Interviewer: The target is a response regulator from Marinilabiliaceae: MTVHIISEDQVFITIIHRLLINRFGKVKYTKSRSFNEVKLMSENSVYDVILLDKFIAGTAPFELLSFLRNKKNILTPIFYFTINELDEVRALEVGANKVIIKPFVPSDLMDEVQLLNSNA

The starting minibinder is: ASSSSRKAMLRYLRRLKSSLKRRIQRLINKNNKDDDDDDEEEEEEEKTDAATIIKLEILSYALQVVMKLATKVSDDDDDDDVMILVNA

Modelled complex:
Amino acid sequence: MTVHIISEDQVFITIIHRLLINRFGKVKYTKSRSFNEVKLMSENSVYDVILLDKFIAGTAPFELLSFLRNKKNILTPIFYFTINELDEVRALEVGANKVIIKPFVPSDLMDEVQLLNSNA
Amino acid sequence: ASSSSRKAMLRYLRRLKSSLKRRIQRLINKNNKDDDDDDEEEEEEEKTDAATIIKLEILSYALQVVMKLATKVSDDDDDDDVMILVNA
């Protein structure tokens, strides 16, 4: 499984990666901690899922999500993480496949990722 | 008074956040360090026992709660025990 984790929160990245390995075994991941790092990513990189944390400083709401869907035309499933329940409708409209409201139960997230792989 | 209580609560939440982050990092580092101590930082093969996974899940959830509460207290646009006093 290949995952792209986008967040400024290094603890978030580290925990998610460890829990993915525990559930799925061999997991390769790329981390991006800023919008500029995402813009510099190779366009040839292919991922099974993108985990996008809203917690990116210096960006407009949904800007990174829109960039991935509308500028890069990425078809990869995107899980969008937010503490704000009001984001859910707008994030789905912009192109998220799932919206995860914090706090979330980590095992539930792993189940959602597993379902995504089953439906591919 | 309400502002002073809010500042005290925010300080407490930030200390708790830091404590939870340190505990999580120790759990993660311990598993990595048990294999090899030679600065392997790209990706790691690790064996994480079930008890450690449960601890990480619990601490992760707790950290998320603390961070959300700290955000709500900091924004002052919530009705979380805040008096609805405007400069009126």

Designer: Every structure and binding outcome here is a prediction, with no measured affinity behind it.

Interviewer: In which direction do the binder replacements N31F, I53R and M83R push predicted binding?

Designer: Upward, making this the best design so far. N31 only grazes target R18, whereas F31 rests against it, plausibly because a ring suits arginine's flat end. R53 keeps I53's contact with target N22 but loses L19, and position 83 stays off the interface. The binder also repositions, bringing its L56 against R18 while giving up some contacts with target V11, I15 and L19. No single replacement can take the credit.

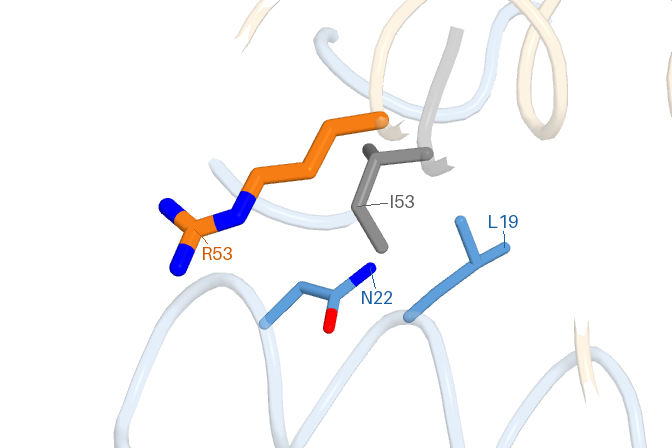
Binder I53R beside target L19 and N22, with the old side chain gray, the new one orange and target residues blue. These views use one predicted model apiece and draw its polar contacts as dashes; the description keeps to bonds found in a majority of the models.

Interviewer: With I28V, E45L and Y61F added, does that design retain less predicted affinity?

Designer: Yes, less. In the first helix, I28 reaches target T14, I15 and R18, but the shorter valine keeps only T14 as the binder shifts, which may be the cost. L45, in a loop, just brushes target I21, and F61 keeps the tyrosine's contacts.

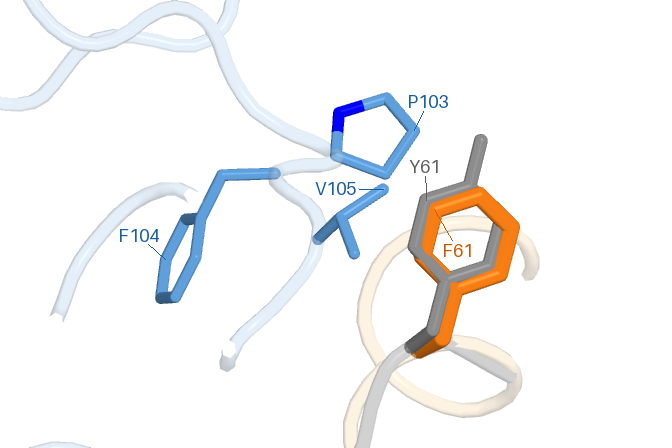
Binder Y61F with target P103, F104 and V105.

Interviewer: In the model, do E57R, Y61F, L63P and I84V tighten or loosen the complex?

Designer: They loosen it greatly, leaving no reliable placement for the binder. E57 ordinarily lies against target P106, and L63 skims V11 and I15. Proline at 63 could disrupt the second helix, which carries much of the interface, though the charge reversal at 57 is also a suspect.

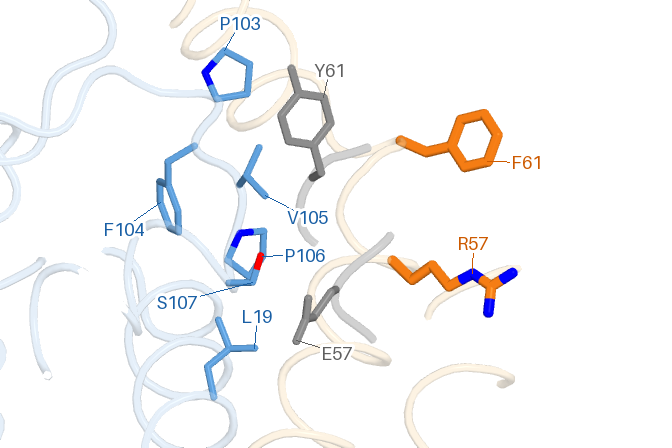
Binder Y61F and E57R, laid onto the earlier design's pose, near target L19 and P103 through S107.

Interviewer: Could I28T, F31W, Y61F and K68F weaken the interaction?

Designer: Yes, probably severely, and the modelled arrangement becomes uncertain. Phenylalanine cannot supply K68's hydrogen bond to the backbone of target K102, while threonine makes position 28 more polar. Either might contribute.

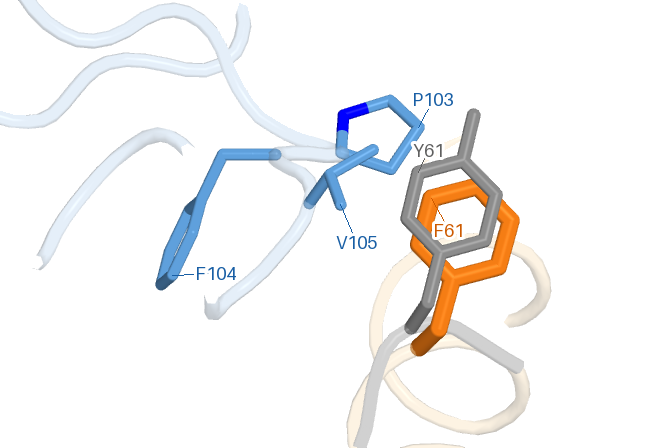
Binder Y61F alongside target P103, F104 and V105.

Interviewer: Which way do D35E and E57M move predicted binding?

Designer: Sharply downward, with no dependable complex. D35, in a binder loop, forms a salt bridge with target R18. Glutamate keeps the charge but may reach too far, while methionine removes the charge beside target P106. Their effects can't be separated.

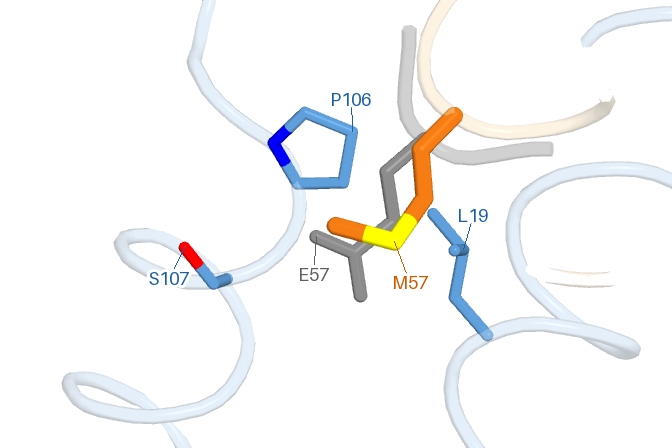
Binder E57M near target L19, P106 and S107.

Interviewer: Does a design with I28V, R53Q, K68R and L85V hold less predicted affinity than the best design so far?

Designer: Yes, much less. Q53 gains a hydrogen bond to target N22, and R68 preserves the one to K102. But the binder moves: V28 touches only target T14, and binder N32 loses its hydrogen bond to R18. Those losses may outweigh the new contacts that binder I24 and S60 make with target V11 and I15.

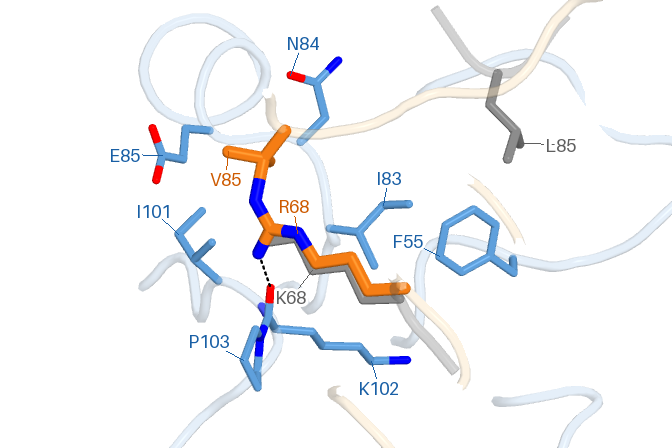
Binder K68R and L85V, with target residues including I83, E85 and K102.

Interviewer: Is the modelled complex tighter or looser with L56V and D81E?

Designer: Far looser. L56, on the second helix, rests against target R18 and L19, and valine reaches neither. Position 81 makes no lasting contact either way, so the shortened side chain at 56 is the likelier cause.

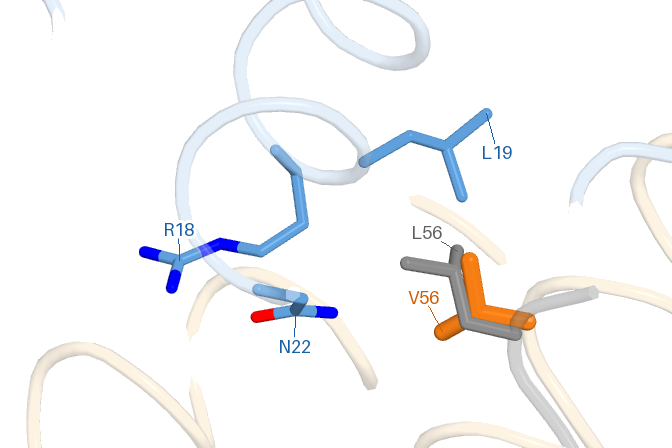
Binder L56V facing target R18, L19 and N22.

Interviewer: Might D35E, E57D, L63G and L85Y weaken the interaction?

Designer: Yes, greatly, and the prediction settles on no trustworthy arrangement. The acidic replacements keep their charges but alter their reach toward target R18 and P106. Glycine at 63 may also destabilize the second helix.

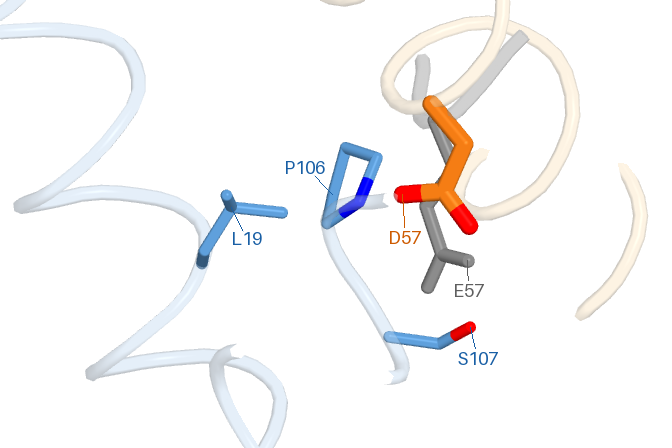
Binder E57D beside target L19, P106 and S107.

Interviewer: Where do K21Y, N87V and A88D take predicted binding?

Designer: Downward. Tyrosine touches target V11 just as lysine does, and the binder's tail positions 87 and 88 stay clear of the target. The binder moves, but the contacts don't explain the decline.

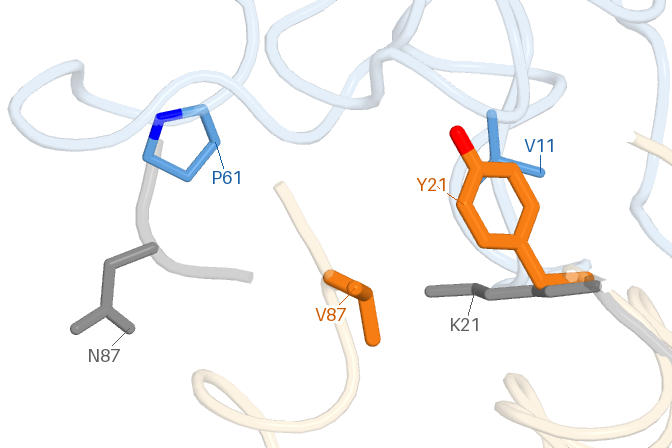
Binder K21Y and N87V, with target V11 and P61.

Interviewer: Does the design with E40Q, Q64M and A88Q retain less predicted affinity?

Designer: No, about the same, so it isn't carried forward. Q64 hydrogen-bonds to the backbone of target F104. Methionine gives that up, stays against P103 and F104, and adds K102, perhaps trading a polar bond for comparable nonpolar contact. Positions 40 and 88 remain off the interface.

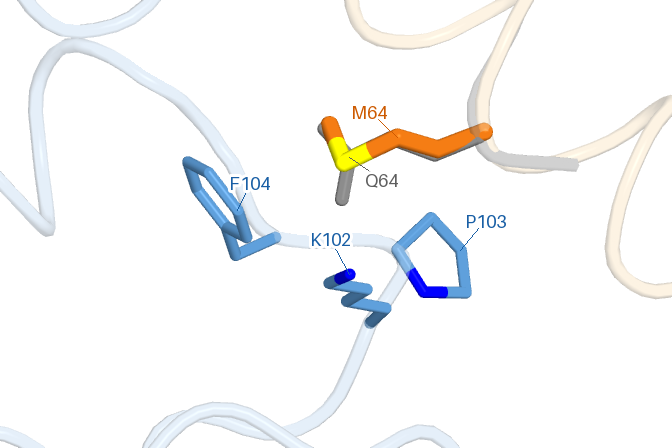
Binder Q64M with target K102, P103 and F104.

Interviewer: Do F31W, E57L and Y61F tighten or loosen the modelled complex?

Designer: They loosen it drastically, and the binder's position becomes unclear. Tryptophan adds bulk beside target R18, leucine removes the acid beside P106, and phenylalanine drops the hydroxyl near P103 to V105. Every design changing E57 has fared this badly, but always with other replacements present.

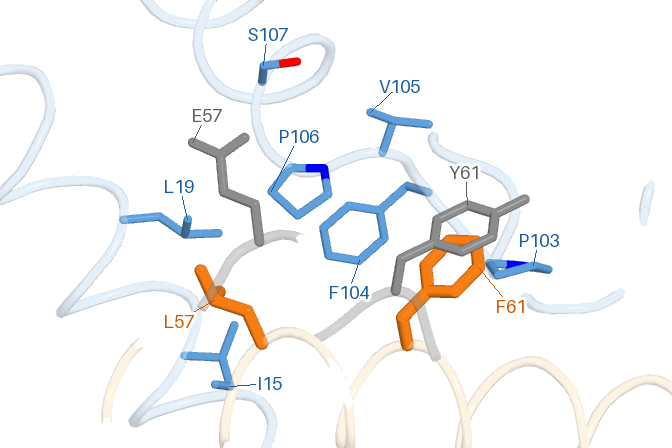
Binder Y61F and E57L near target I15, L19 and P103 through S107.

Interviewer: Could E40I and K68R weaken the interaction?

Designer: Yes, they likely do. R68 loses lysine's hydrogen bond to target K102 and merely skims I83, while position 40 makes no lasting contact. Arginine keeps that bond in an earlier design, so it can form it, but perhaps less reliably.

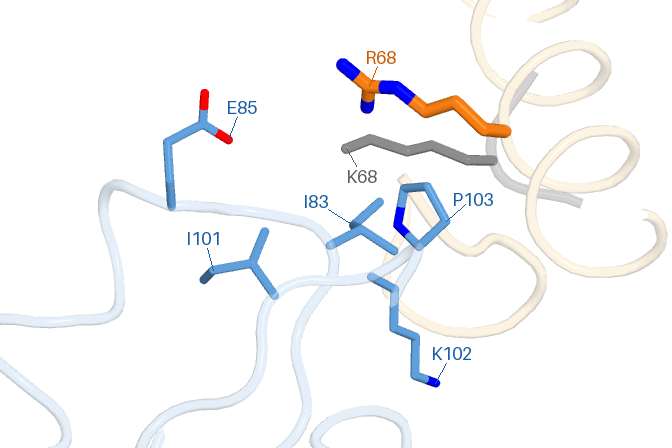
Binder K68R among target I83, E85, I101, K102 and P103.

Interviewer: In which direction do L56Q and T71S push predicted binding?

Designer: Steeply downward, with no convincing complex. Glutamine puts a polar group where leucine meets target R18 and L19, and serine removes a methyl group beside target I83. Together with the valine result, this suggests that 56 needs a sizeable hydrophobic side chain.

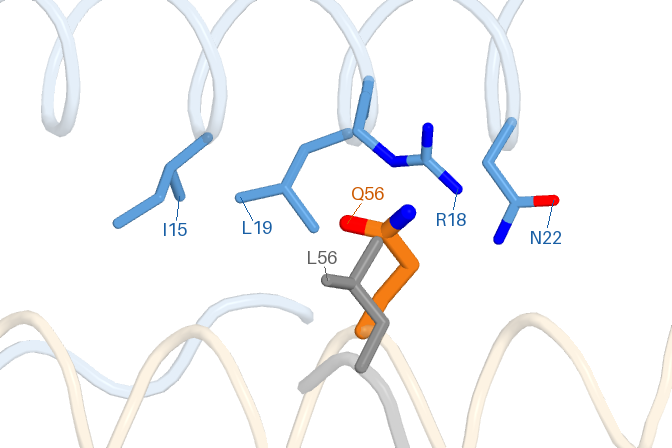
Binder L56Q facing target I15, R18, L19 and N22.

Interviewer: Is less affinity predicted with F31W, N32H, Q64E and A88N?

Designer: Yes, far less, and the binder can't be placed with confidence. Histidine may disturb N32's hydrogen bond to target R18, and glutamate lacks the amide hydrogens that glutamine can offer the backbone of F104. Since a design with methionine at 64 holds up, losing that bond alone seems an insufficient explanation.

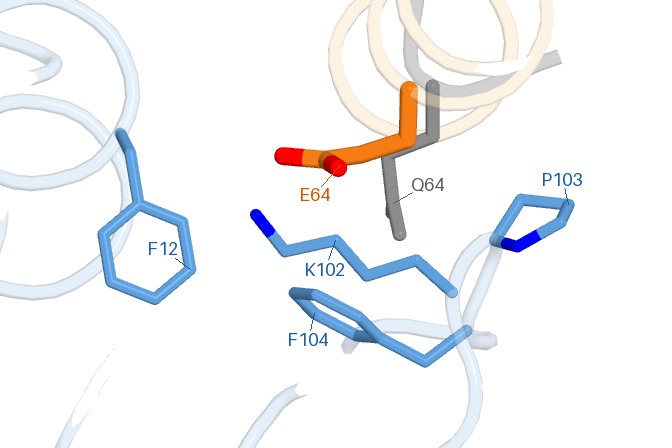
Binder Q64E near target F12, K102, P103 and F104.

Interviewer: In the model, what do F31W and K68E do to the complex?

Designer: They loosen it greatly, leaving its geometry unresolved. Glutamate can't replace lysine as a hydrogen-bond donor to target K102, and it may be repelled by target E85 nearby. Tryptophan at 31 appears only in much poorer designs, though never alone.

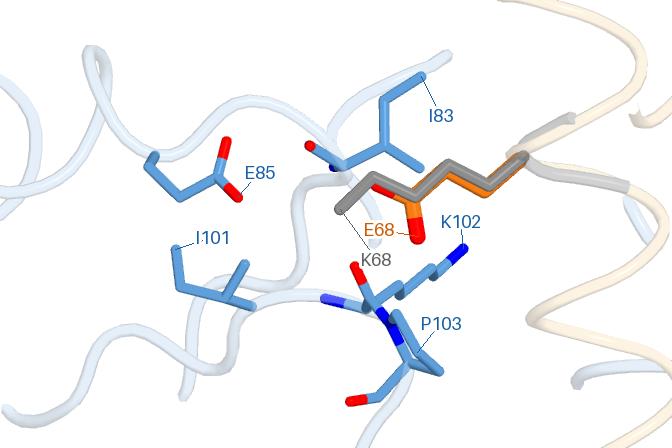
Binder K68E, laid onto the earlier design's pose, near target I83, E85 and I101 through P103.

Interviewer: Could K47V, T48M, L56F and D76P weaken the interaction?

Designer: Unlikely; they should strengthen it, and this becomes the best design so far. F56 keeps target R18 and L19 and extends to I15. Loop positions 47 and 48, previously unengaged, join in: V47 meets target I21 and N22, while M48 lies against R18 and N22 and hydrogen-bonds to N22 through its backbone. P76 stays clear. As the binder resettles, its F31 leaves R18, its E46 backbone bonds to that arginine, and its S60 reaches I15. The broader coverage probably helps, though no replacement is isolated.

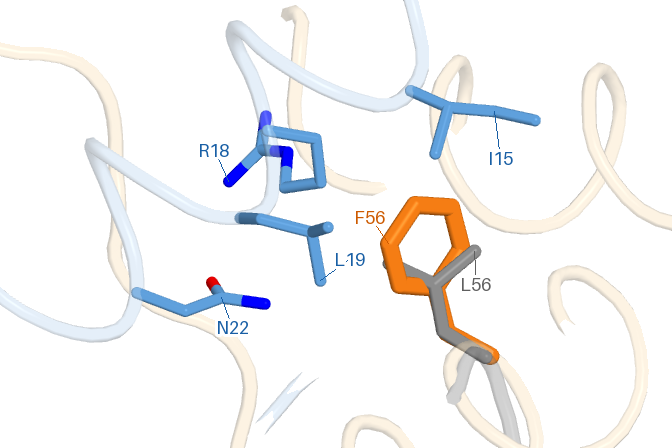
Binder L56F with target I15, R18, L19 and N22.

Interviewer: Which way do I28V and S60V push that design's predicted binding?

Designer: Upward, and both are kept. V60 retains serine's contact with target I15 and adds P106, a nonpolar pair that plausibly suits valine. Binder K21 also gains a salt bridge with target D9. V28 holds target T14 and R18 just as isoleucine does here, unlike in the earlier designs, so its effect may depend on the binder's position.

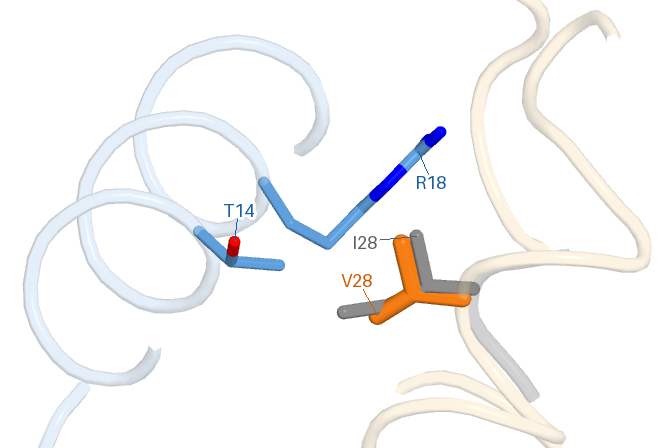
Binder I28V beside target T14 and R18.

Interviewer: Which design is best overall?

Designer: This last one, predicted to bind far better than the start, with a confidently modelled interface. It carries I28V, N31F, K47V, T48M, I53R, L56F, S60V, D76P and M83R: ASSSSRKAMLRYLRRLKSSLKRRIQRLVNKFNKDDDDDDEEEEEEEVMDAATRIKFEILVYALQVVMKLATKVSDPDDDDDVRILVNA

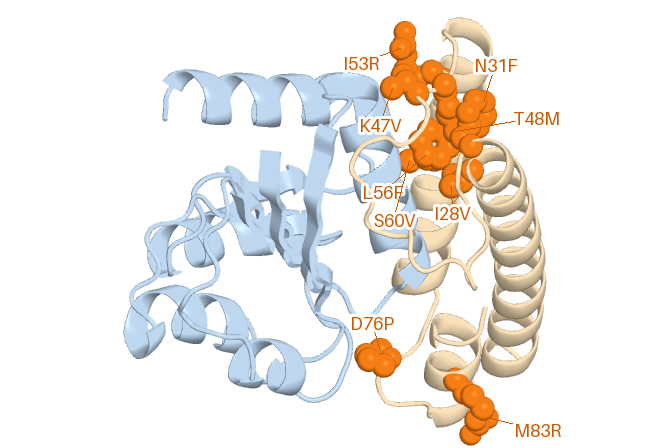
The final complex, with the target pale blue, the binder pale orange and side chains that differ from the start as orange spheres.

Interviewer: What does this target want from a binder?

Designer: The predictions favor hydrophobic cover over target I15, L19 and P106, from a large side chain at binder 56 and valine at 60. Around target R18 and N22, they favor nonpolar residues at 28, 47 and 48, with hydrogen bonds from N32 and the loop backbone. Along target K102 to P106, they favor keeping E57, Y61 and K68, with glutamine or methionine at 64. Lysine suits binder 21 and 68, which end up paired with target D9 and E85.

They disfavor a smaller or polar residue at 56, proline or glycine at 63, tryptophan at 31, and replacing D35, E57, Y61 or K68. All these changes come in combinations, so each warning remains an inference.